The target, a bacterial N-(5'-phosphoribosyl)anthranilate isomerase: MVRVKICGITRSEDLQVAVASGAHAVGFVFEPSSPRYVGDRLDLLDMLRSIPPFVVRVAVFGQLRELPEAVWQSVDAIQFIPAGERPSLPLRLRRILTVRLRSEEDIPRALILQGEADALLVDAYHPDKPGGTGEQADWRLARLLREQAQKPIILAGGLNPDNVQEAIRQVMPHAVDVSSGVESAPGKKDHHKIKEFIANVRRFANGS

The starting binder, a nanobody (VHH): EVQLVESGGGLVQAGGSLRLSCVASGIDIEKNAMAWYRQPPGNERDWVATIFRKVTLSADSVKGRFTVSRDNAKNTLYLQMNSLEPEDTATYYCWDIKNKIWGQGTLVTVSS

Predicted structure:
Amino acid sequence: MVRVKICGITRSEDLQVAVASGAHAVGFVFEPSSPRYVGDRLDLLDMLRSIPPFVVRVAVFGQLRELPEAVWQSVDAIQFIPAGERPSLPLRLRRILTVRLRSEEDIPRALILQGEADALLVDAYHPDKPGGTGEQADWRLARLLREQAQKPIILAGGLNPDNVQEAIRQVMPHAVDVSSGVESAPGKKDHHKIKEFIANVRRFANGS
Amino acid sequence: EVQLVESGGGLVQAGGSLRLSCVASGIDIEKNAMAWYRQPPGNERDWVATIFRKVTLSADSVKGRFTVSRDNAKNTLYLQMNSLEPEDTATYYCWDIKNKIWGQGTLVTVSS
């Protein structure tokens, strides 16, 4: 069973649709340069606390930064891009480390990194931009990583309802992650695309 | 059913060289990512080097001195250790990343 993460949630109505449609995880972005940034929202804690216990709440970063204690207490996992030196992370939170695969040389690096992670998320590579650009990850390299890794692999990067079944077939990830591929505008989810994305993932598992 | 057996450890003077071997059974090392780790006395295991296909990666502390390689016909992983220093003293372990299997280890002691 391939699990589904809907990332970049900014509105309560989008959150409700993602949860009701059967998302296994939802992501909230704390990167200030992102159009999906939620750190300034007055309703953030209400949204986080409204999420049922079987849906994982993920705080998503480019660079790690401090959050109010109430926010830390209201998430279950942290997703970030590992840098050389990093601050200590709360032990109770699950760690999702974002990797970008440019060549086969990145496979051994990612395999070593999994010792510090509860899961690895494969995102699209772009030398000049942070993640979340909508560009597609290299599925051949993601499959190579998937075949060697012990930790769960989350496939991200340019996924949408139309390509997710082929991505799953090629990579065989433990989960898929989508953000812009189910949006009508940056930070605004298209509810039909959310439902279609999740349905297409489920249809692959049942009808492969 | 996967087994890894290290050998080649021993006592060596600083500046010397050793070659460690890890013979694998129940696994095809050509297809899998394999690693060397070491555990200095009283310390945790530290990563030393990894090999996957034609790609090798080594820890900064051993770069230029240690080389990981393999002989696929003998299903054997190697660690060539040159310019050994007393801080290289440790038990060295072969590690099958995918299957999470450790060997029993081989002790390397580097005297000053």
């Amino acid at each position: 069973m391939v699990r589904v993460k809907i990332c970049g949630i900014t509105r309560s109505e989008d959150l409700q649709v993602a949860v009701a449609s059967g998302a296994h995880a939802v992501g909230f972005v704390f990167e200030p340069s992102s159009p999906r940034y939620v750190g300034d929202r007055l309703d953030l804690l209400d949204m986080l606390r409204s999420i049922p216990p079987f849906v994982v709440r993920v705080a998503v970063f480019g660079q790690l930064r401090e959050l109010p204690e109430a926010v830390w207490q209201s998430v279950d996992a942290i997703q970030f891009i590992p840098a050389g030196e990093r601050p200590s992370l709360p032990l109770r939170l699950r760690r999702i480390l974002t990797v970008r695969l440019r060549s086969e040389e990145d496979i051994p690096r990612a395999l070593i990194l999994q010792g510090e992670a509860d899961a690895l998320l494969v995102d699209a590579y772009h030398p000049d931009k942070p993640g979340g650009t909508g560009e597609q990850a290299d599925w051949r390299l993601a499959r190579l990583l998937r075949e060697q890794a012990q930790k769960p692999i989350i496939l991200a990067g340019g996924l949408n309802p139309d390509n997710v079944q082929e991505a799953i077939r090629q990579v065989m990830p433990h989960a898929v992650d989508v953000s812009s591929g189910v949006e009508s505008a940056p930070g605004k989810k298209d509810h039909h695309k959310i439902k279609e994305f999740i349905a297409n993932v489920r249809r692959f598992a049942n009808g492969s | 059913e996967v087994q890894l057996v290290e050998s080649g450890g021993g006592l060596v003077q600083a500046g010397g060289s050793l070659r460690l071997s890890c013979v694998a059974s129940g696994i095809d090392i050509e297809k899998n990512a394999m690693a060397w780790y070491r555990q200095p006395p009283g310390n945790e295991r530290d990563w030393v080097a990894t090999i996957f296909r034609k790609v090798t990666l080594s820890a900064d502390s051993v770069k230029g001195r240690f080389t990981v390689s393999r002989d696929n016909a003998k299903n054997t992983l190697y660690l060539q250790m040159n310019s050994l220093e007393p801080e290289d003293t440790a038990t060295y372990y072969c590690w099958d990343i995918k299957n999470k299997i450790w060997g029993q280890g081989t002790l390397v002691t580097v005297s000053s």

The site spans two helical stretches of the target, E104 to Q114 and R140 to Q148, together with the loop residue Q150. It mixes nonpolar side chains (I107, P108, L111, I112, L144) with charged and polar ones. The nanobody meets it with all three CDR loops and the framework residue W47.

Numbering is sequential along each chain and follows no antibody scheme. Every binder residue discussed is numbered 100 or below, and every target residue 104 or above. All structures and outcomes come from computation, so real binding may differ. Each design is compared with the baseline, the best design up to that point, which begins as the starting nanobody.

## Positions 53, 97 and 98

The first design changes R to N at position 53, I to V at position 97 and K to Q at position 98. Predicted binding is much weaker, and the mutations are dropped. In the baseline, R53 of CDR2 forms a salt bridge with target E104 and lies against L144. In CDR3, I97 touches target L111, and both I97 and K98 make backbone hydrogen bonds to Q150. Asparagine cannot keep a salt bridge and valine has less reach, but the variant has no reliable pose, and the three effects cannot be separated.

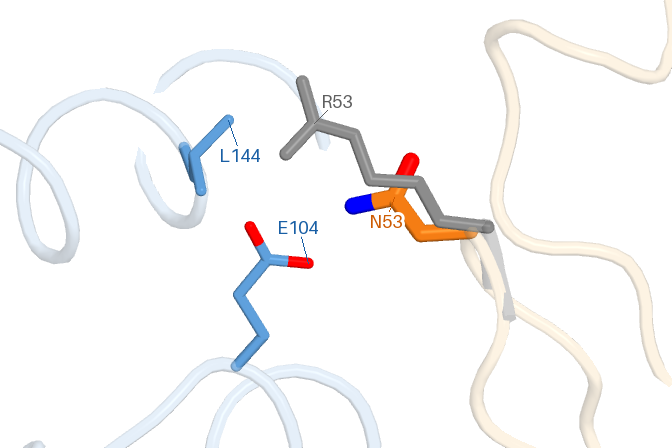
R to N at position 53, overlaid on the earlier pose near E104 and L144, with the old side chain gray, the new one orange and target residues blue. The close-ups each come from a single predicted structure, whose polar contacts are dashed; the text counts only contacts that most of the models share.

## Leucine at 100

Changing K to L at position 100 leaves predicted binding about the same, and lysine stays. Leucine still rests against target Q150 but loses the hydrogen bond, which suggests that neither this bond nor the positive charge contributes much.

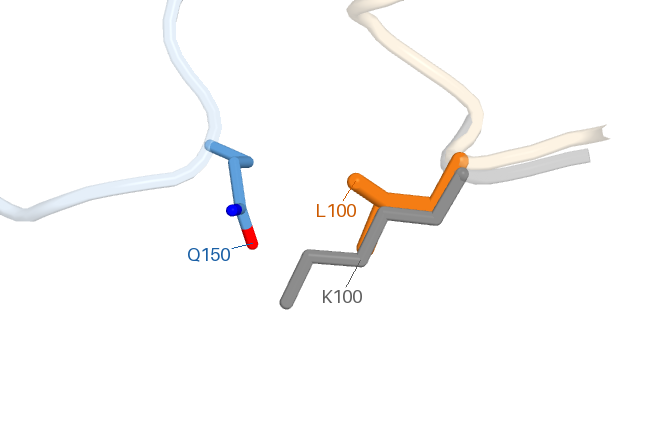
K to L at position 100, with target Q150.

## Proline at 98

With K to P at position 98, predicted binding is stronger, and this design becomes the baseline. The backbone hydrogen bond to target Q150 gives way to contact with Q148, while the binder's I97 gains contact with Q150. Proline's ring restricts the backbone and may hold CDR3 in a shape that suits this end of the helix.

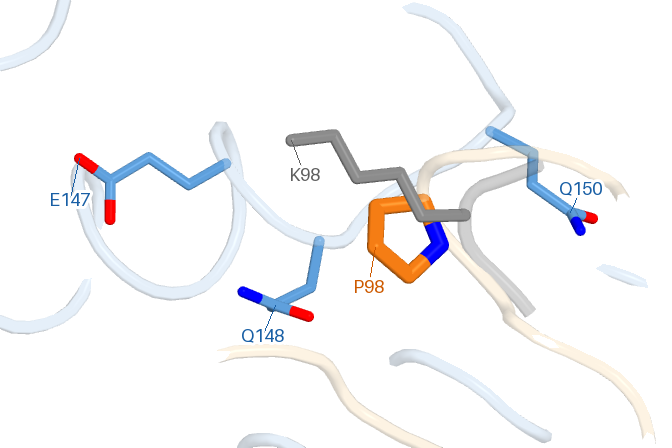
K to P at position 98, with target E147, Q148 and Q150.

## Phenylalanine at 53

Predicted binding weakens with R to F at position 53, so arginine is kept. Although it sits near the like charge of target R140, arginine pairs with E104 and lies along both E104 and L144. Phenylalanine finds no lasting contact. The position appears to suit a long, flexible side chain with a positive tip.

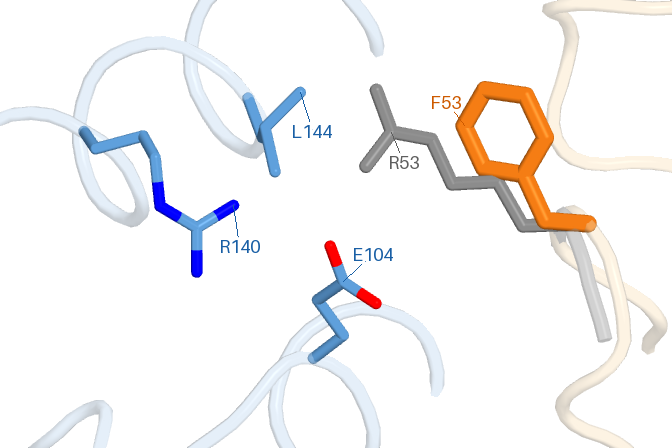
R to F at position 53, with target E104, R140 and L144.

## Positions 52, 57 and 98

This design combines F to L at position 52, L to I at position 57 and P to L at position 98. Its predicted binding is weaker, and the baseline stands. In CDR2, L52 keeps target I107 and Q148 but trades P108 for L144, while I57 loses I112. L98 only grazes the target from E147 to Q150. The binder's T50 gains contact with P108, but A33, R53 and W95 lose packing against Q148, E104 and Q150, respectively. Shape seems to matter even among nonpolar residues, though no single mutation can be blamed.

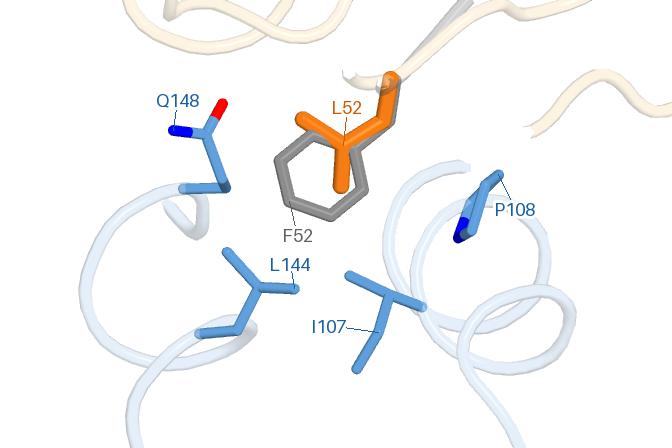
F to L at position 52, with target I107, P108, L144 and Q148.

## Serine at 98

P to S at position 98 makes predicted binding much weaker, and proline remains. Serine still touches target Q148, but the binder's A33 no longer nestles against Q148, nor I97 against Q150. A looser CDR3 may unsettle its neighbors, although flexibility alone does not explain why serine costs so much when lysine was workable.

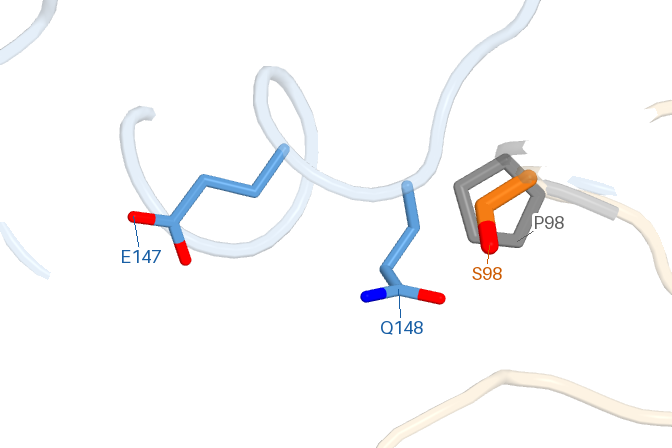
P to S at position 98, with target E147 and Q148.

## Histidine at 33

When A changes to H at position 33, predicted binding is far weaker, and the mutation is discarded. This CDR1 alanine sits against target Q148 and hydrogen-bonds to it through the backbone. The variant cannot be placed with confidence. A plausible reading is that so close an approach leaves no room for an imidazole ring.

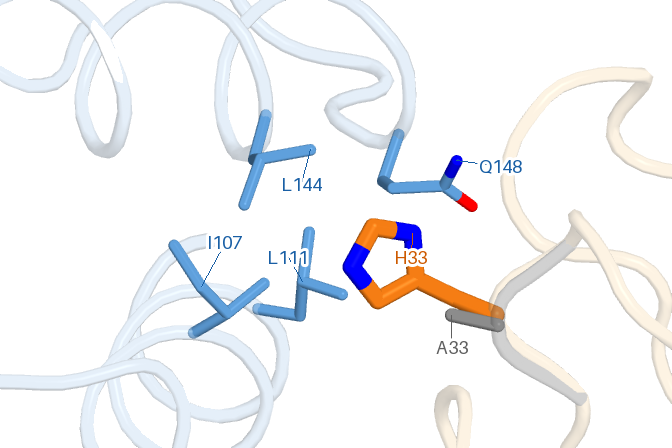
A to H at position 33, overlaid on the earlier pose near target I107, L111, L144 and Q148.

## Glutamine at 57

L to Q at position 57 gives weaker predicted binding and is not retained. Leucine covers target P108, R109 and I112, whereas glutamine reaches only P108 and R109. A polar amide is probably a poorer partner for this largely nonpolar stretch of helix.

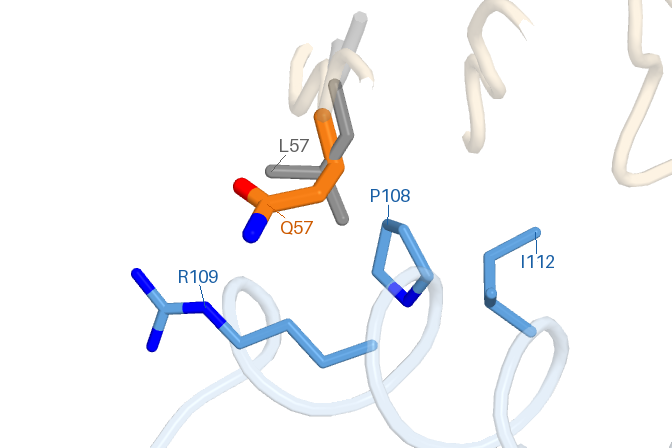
L to Q at position 57, with target P108, R109 and I112.

## Tyrosine at 52

Predicted binding is essentially unchanged by F to Y at position 52, and the baseline keeps phenylalanine. Both rings lie against target I107, P108 and Q148. The added hydroxyl seems to be accommodated without finding a useful partner.

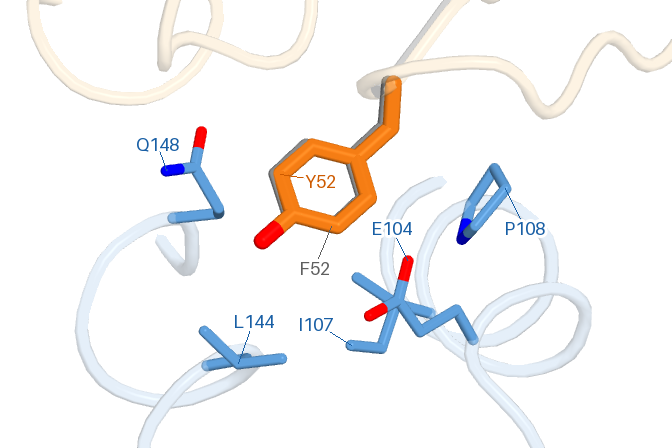
F to Y at position 52, with target E104, I107, P108, L144 and Q148.

## Asparagine at 100

K to N at position 100 strengthens predicted binding and is carried forward. Both side chains touch target Q150, so the visible differences lie nearby: the binder's P98 gains a backbone hydrogen bond to Q150, and I97 loses its packing there. Since leucine brought no gain, removing the charge is unlikely to be the whole reason. A compact polar residue may let CDR3 settle more favorably.

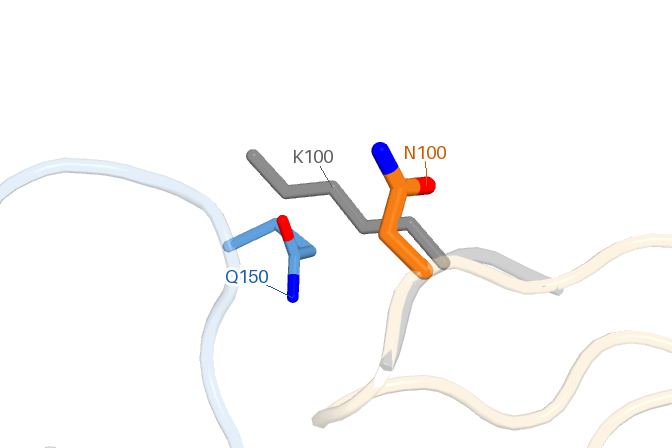
K to N at position 100, with target Q150.

## Positions 33, 52 and 97

Here the mutations are A to T at position 33, F to I at position 52 and I to Q at position 97. Predicted binding is much weaker, and none is kept. No dependable pose emerges. Threonine adds bulk beside target Q148, isoleucine removes the ring that covered I107, P108 and Q148, and glutamine replaces the nonpolar partner of L111. Any of these could contribute.

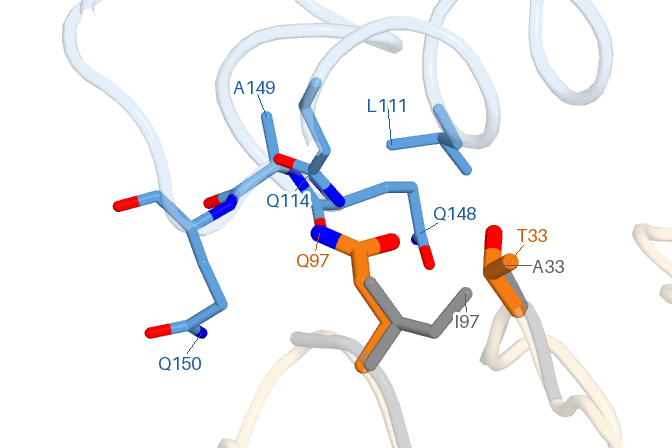
I to Q at position 97 and A to T at position 33, overlaid on the earlier pose near target L111, Q114, Q148, A149 and Q150.

## Alanine at 55

V to A at position 55 yields stronger predicted binding and a new baseline. This CDR2 residue touches target E105 and P108 both before and after, so the contacts do not explain the gain. A methyl group may simply fit against the helix more easily than a branched side chain.

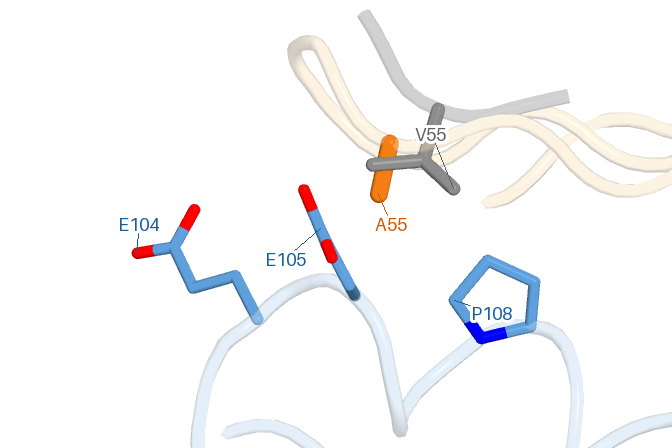
V to A at position 55, with target E104, E105 and P108.

## Glycine at 95

With W to G at position 95, predicted binding hardly moves, and tryptophan stays. This residue at the base of CDR3 only brushes target Q114. Glycine makes no steady contact, and the binder's L57 loses touch with I112. That so large a side chain can go suggests it adds little to the interface.

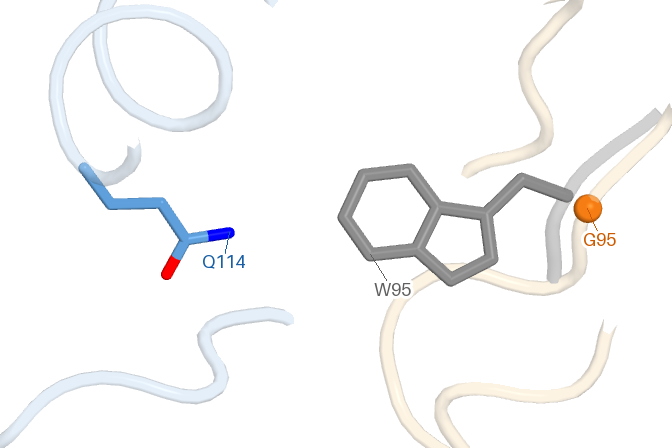
W to G at position 95, with target Q114.

## Position 98 on the current baseline

P to S at position 98 now joins the binder's N100 and A55. Predicted binding is again far weaker, and proline is retained. Serine preserves both the contact with target Q148 and the backbone hydrogen bond to Q150, so these do not account for the loss. The repeated result points toward something particular to proline, perhaps its ring or its hold on the loop.

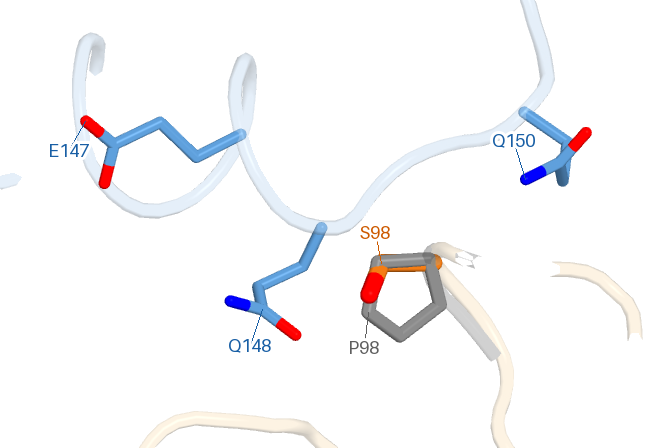
P to S at position 98, with target E147, Q148 and Q150.

## Positions 52, 55 and 57

Together, F to Y at position 52, A to V at position 55 and L to F at position 57 weaken predicted binding, leaving the baseline in place. Y52 lacks the contact with target L144 that phenylalanine makes in this baseline. V55 touches the same residues as alanine, and F57 keeps R109 and I112 but loses P108. Tyrosine alone was neutral earlier and valine fared worse than alanine, so position 55 may explain part of the loss. The effect of F57 is unresolved.

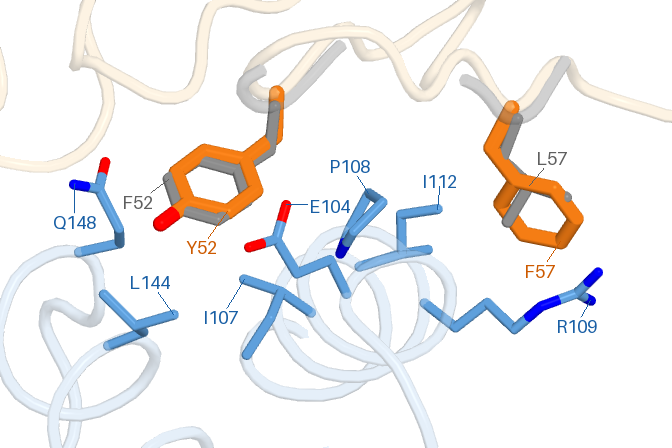
F to Y at position 52 and L to F at position 57, with target E104, I107, P108, R109, I112, L144 and Q148.

## Arginine at 31

K to R at position 31 makes no appreciable difference to predicted binding, and lysine is kept. Either CDR1 residue hydrogen-bonds to target Q148 through its backbone, which probably explains why exchanging one long, positive side chain for another matters little.

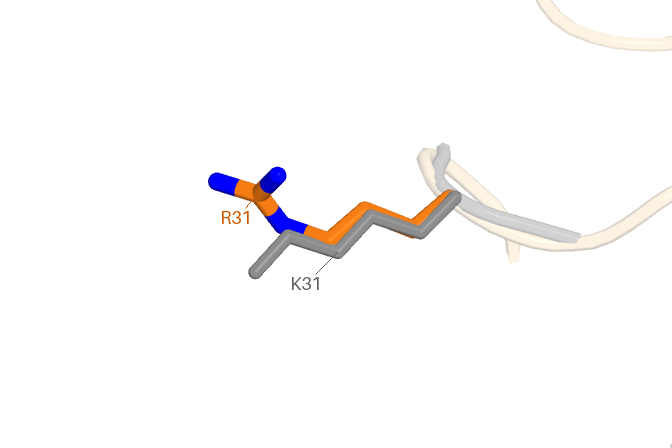
K to R at position 31, with no target residue close enough to be drawn.

## Positions 52, 55 and 97

F to D at position 52, A to G at position 55 and I to V at position 97 give much weaker predicted binding and are set aside. The complex has no trustworthy pose. Aspartate puts a charge where a ring met target I107, P108, L144 and Q148. Glycine removes the methyl facing E105 and P108, and valine shortens the reach toward L111. Each is a plausible cost, but their shares are unknown.

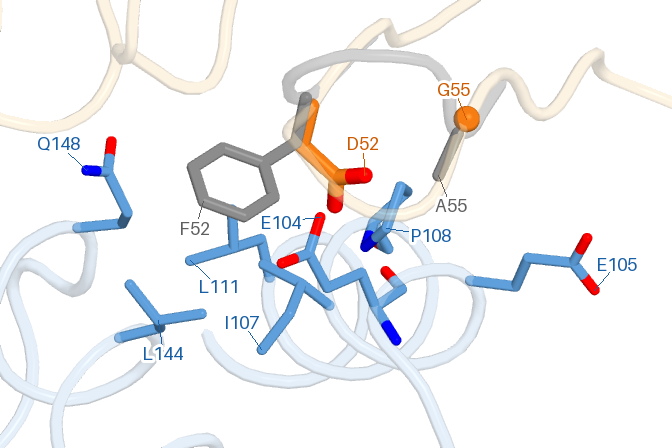
F to D at position 52 and A to G at position 55, overlaid on the earlier pose near target E104, E105, I107, P108, L111, L144 and Q148.

## Positions 50, 95 and 100

This design changes T to I at position 50, W to R at position 95 and N to S at position 100. Predicted binding is stronger, and all three are carried forward. In CDR2, threonine touched only target P108, whereas isoleucine also reaches L111 and I112. R95 has no steady partner, and S100 touches Q150 as asparagine did. Some packing is lost, between binder A33 and target Q148, F52 and P108, and L57 and I112. Wider nonpolar coverage by I50 is an attractive explanation, but none of these mutations is tested alone.

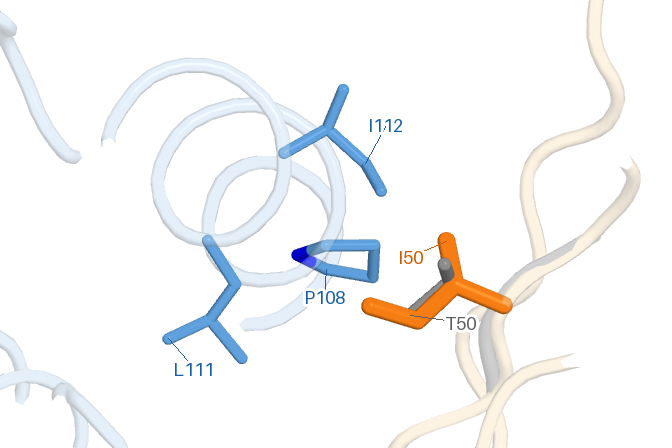
T to I at position 50, with target P108, L111 and I112.

## The resulting nanobody

That design is the best overall: EVQLVESGGGLVQAGGSLRLSCVASGIDIEKNAMAWYRQPPGNERDWVAIIFRKATLSADSVKGRFTVSRDNAKNTLYLQMNSLEPEDTATYYCRDIPNSIWGQGTLVTVSS

It differs from the start by T to I at position 50, V to A at position 55, W to R at position 95, K to P at position 98 and K to S at position 100. Its predicted binding is much stronger than the starting nanobody's, and its interface is modelled with confidence.

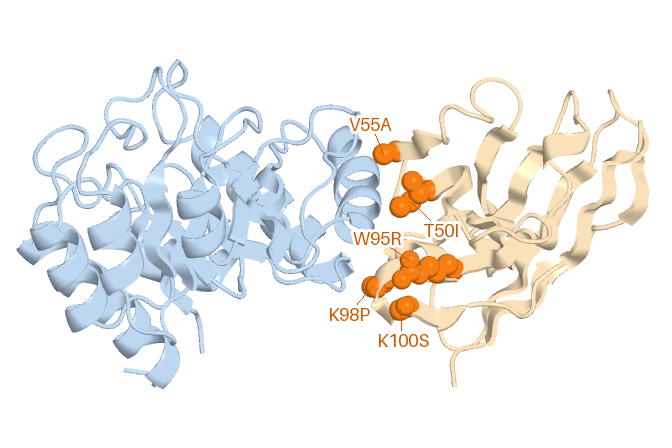
The whole final complex, with the target pale blue, the binder pale orange and side chains that differ from the start as orange spheres.

## What the target wants

The predictions favor nonpolar cover for the target's I107, P108, L111 and I112. The binder supplies it through W47, I50, an aromatic ring at 52, L57 and I97, although the evidence for I50 and I97 comes only from contacts and combined mutations. Beside this patch, the predictions favor arginine at 53 to pair with target E104, and a small alanine at 55 against E105 and P108.

Around target Q148 and Q150, the modelled hydrogen bonds come from the binder's backbone at 31, 33 and 98. Here the preferred side chains are alanine at 33, proline at 98 and a compact polar residue at 100. Position 31 accepts lysine or arginine, and 95 appears permissive.

The predictions argue against histidine at 33, phenylalanine at 53, glutamine at 57 and serine at 98. Replacing the ring at 52 with a nonaromatic residue, or changing I97, also warrants caution: every such design has weaker predicted binding, though always in the company of other mutations.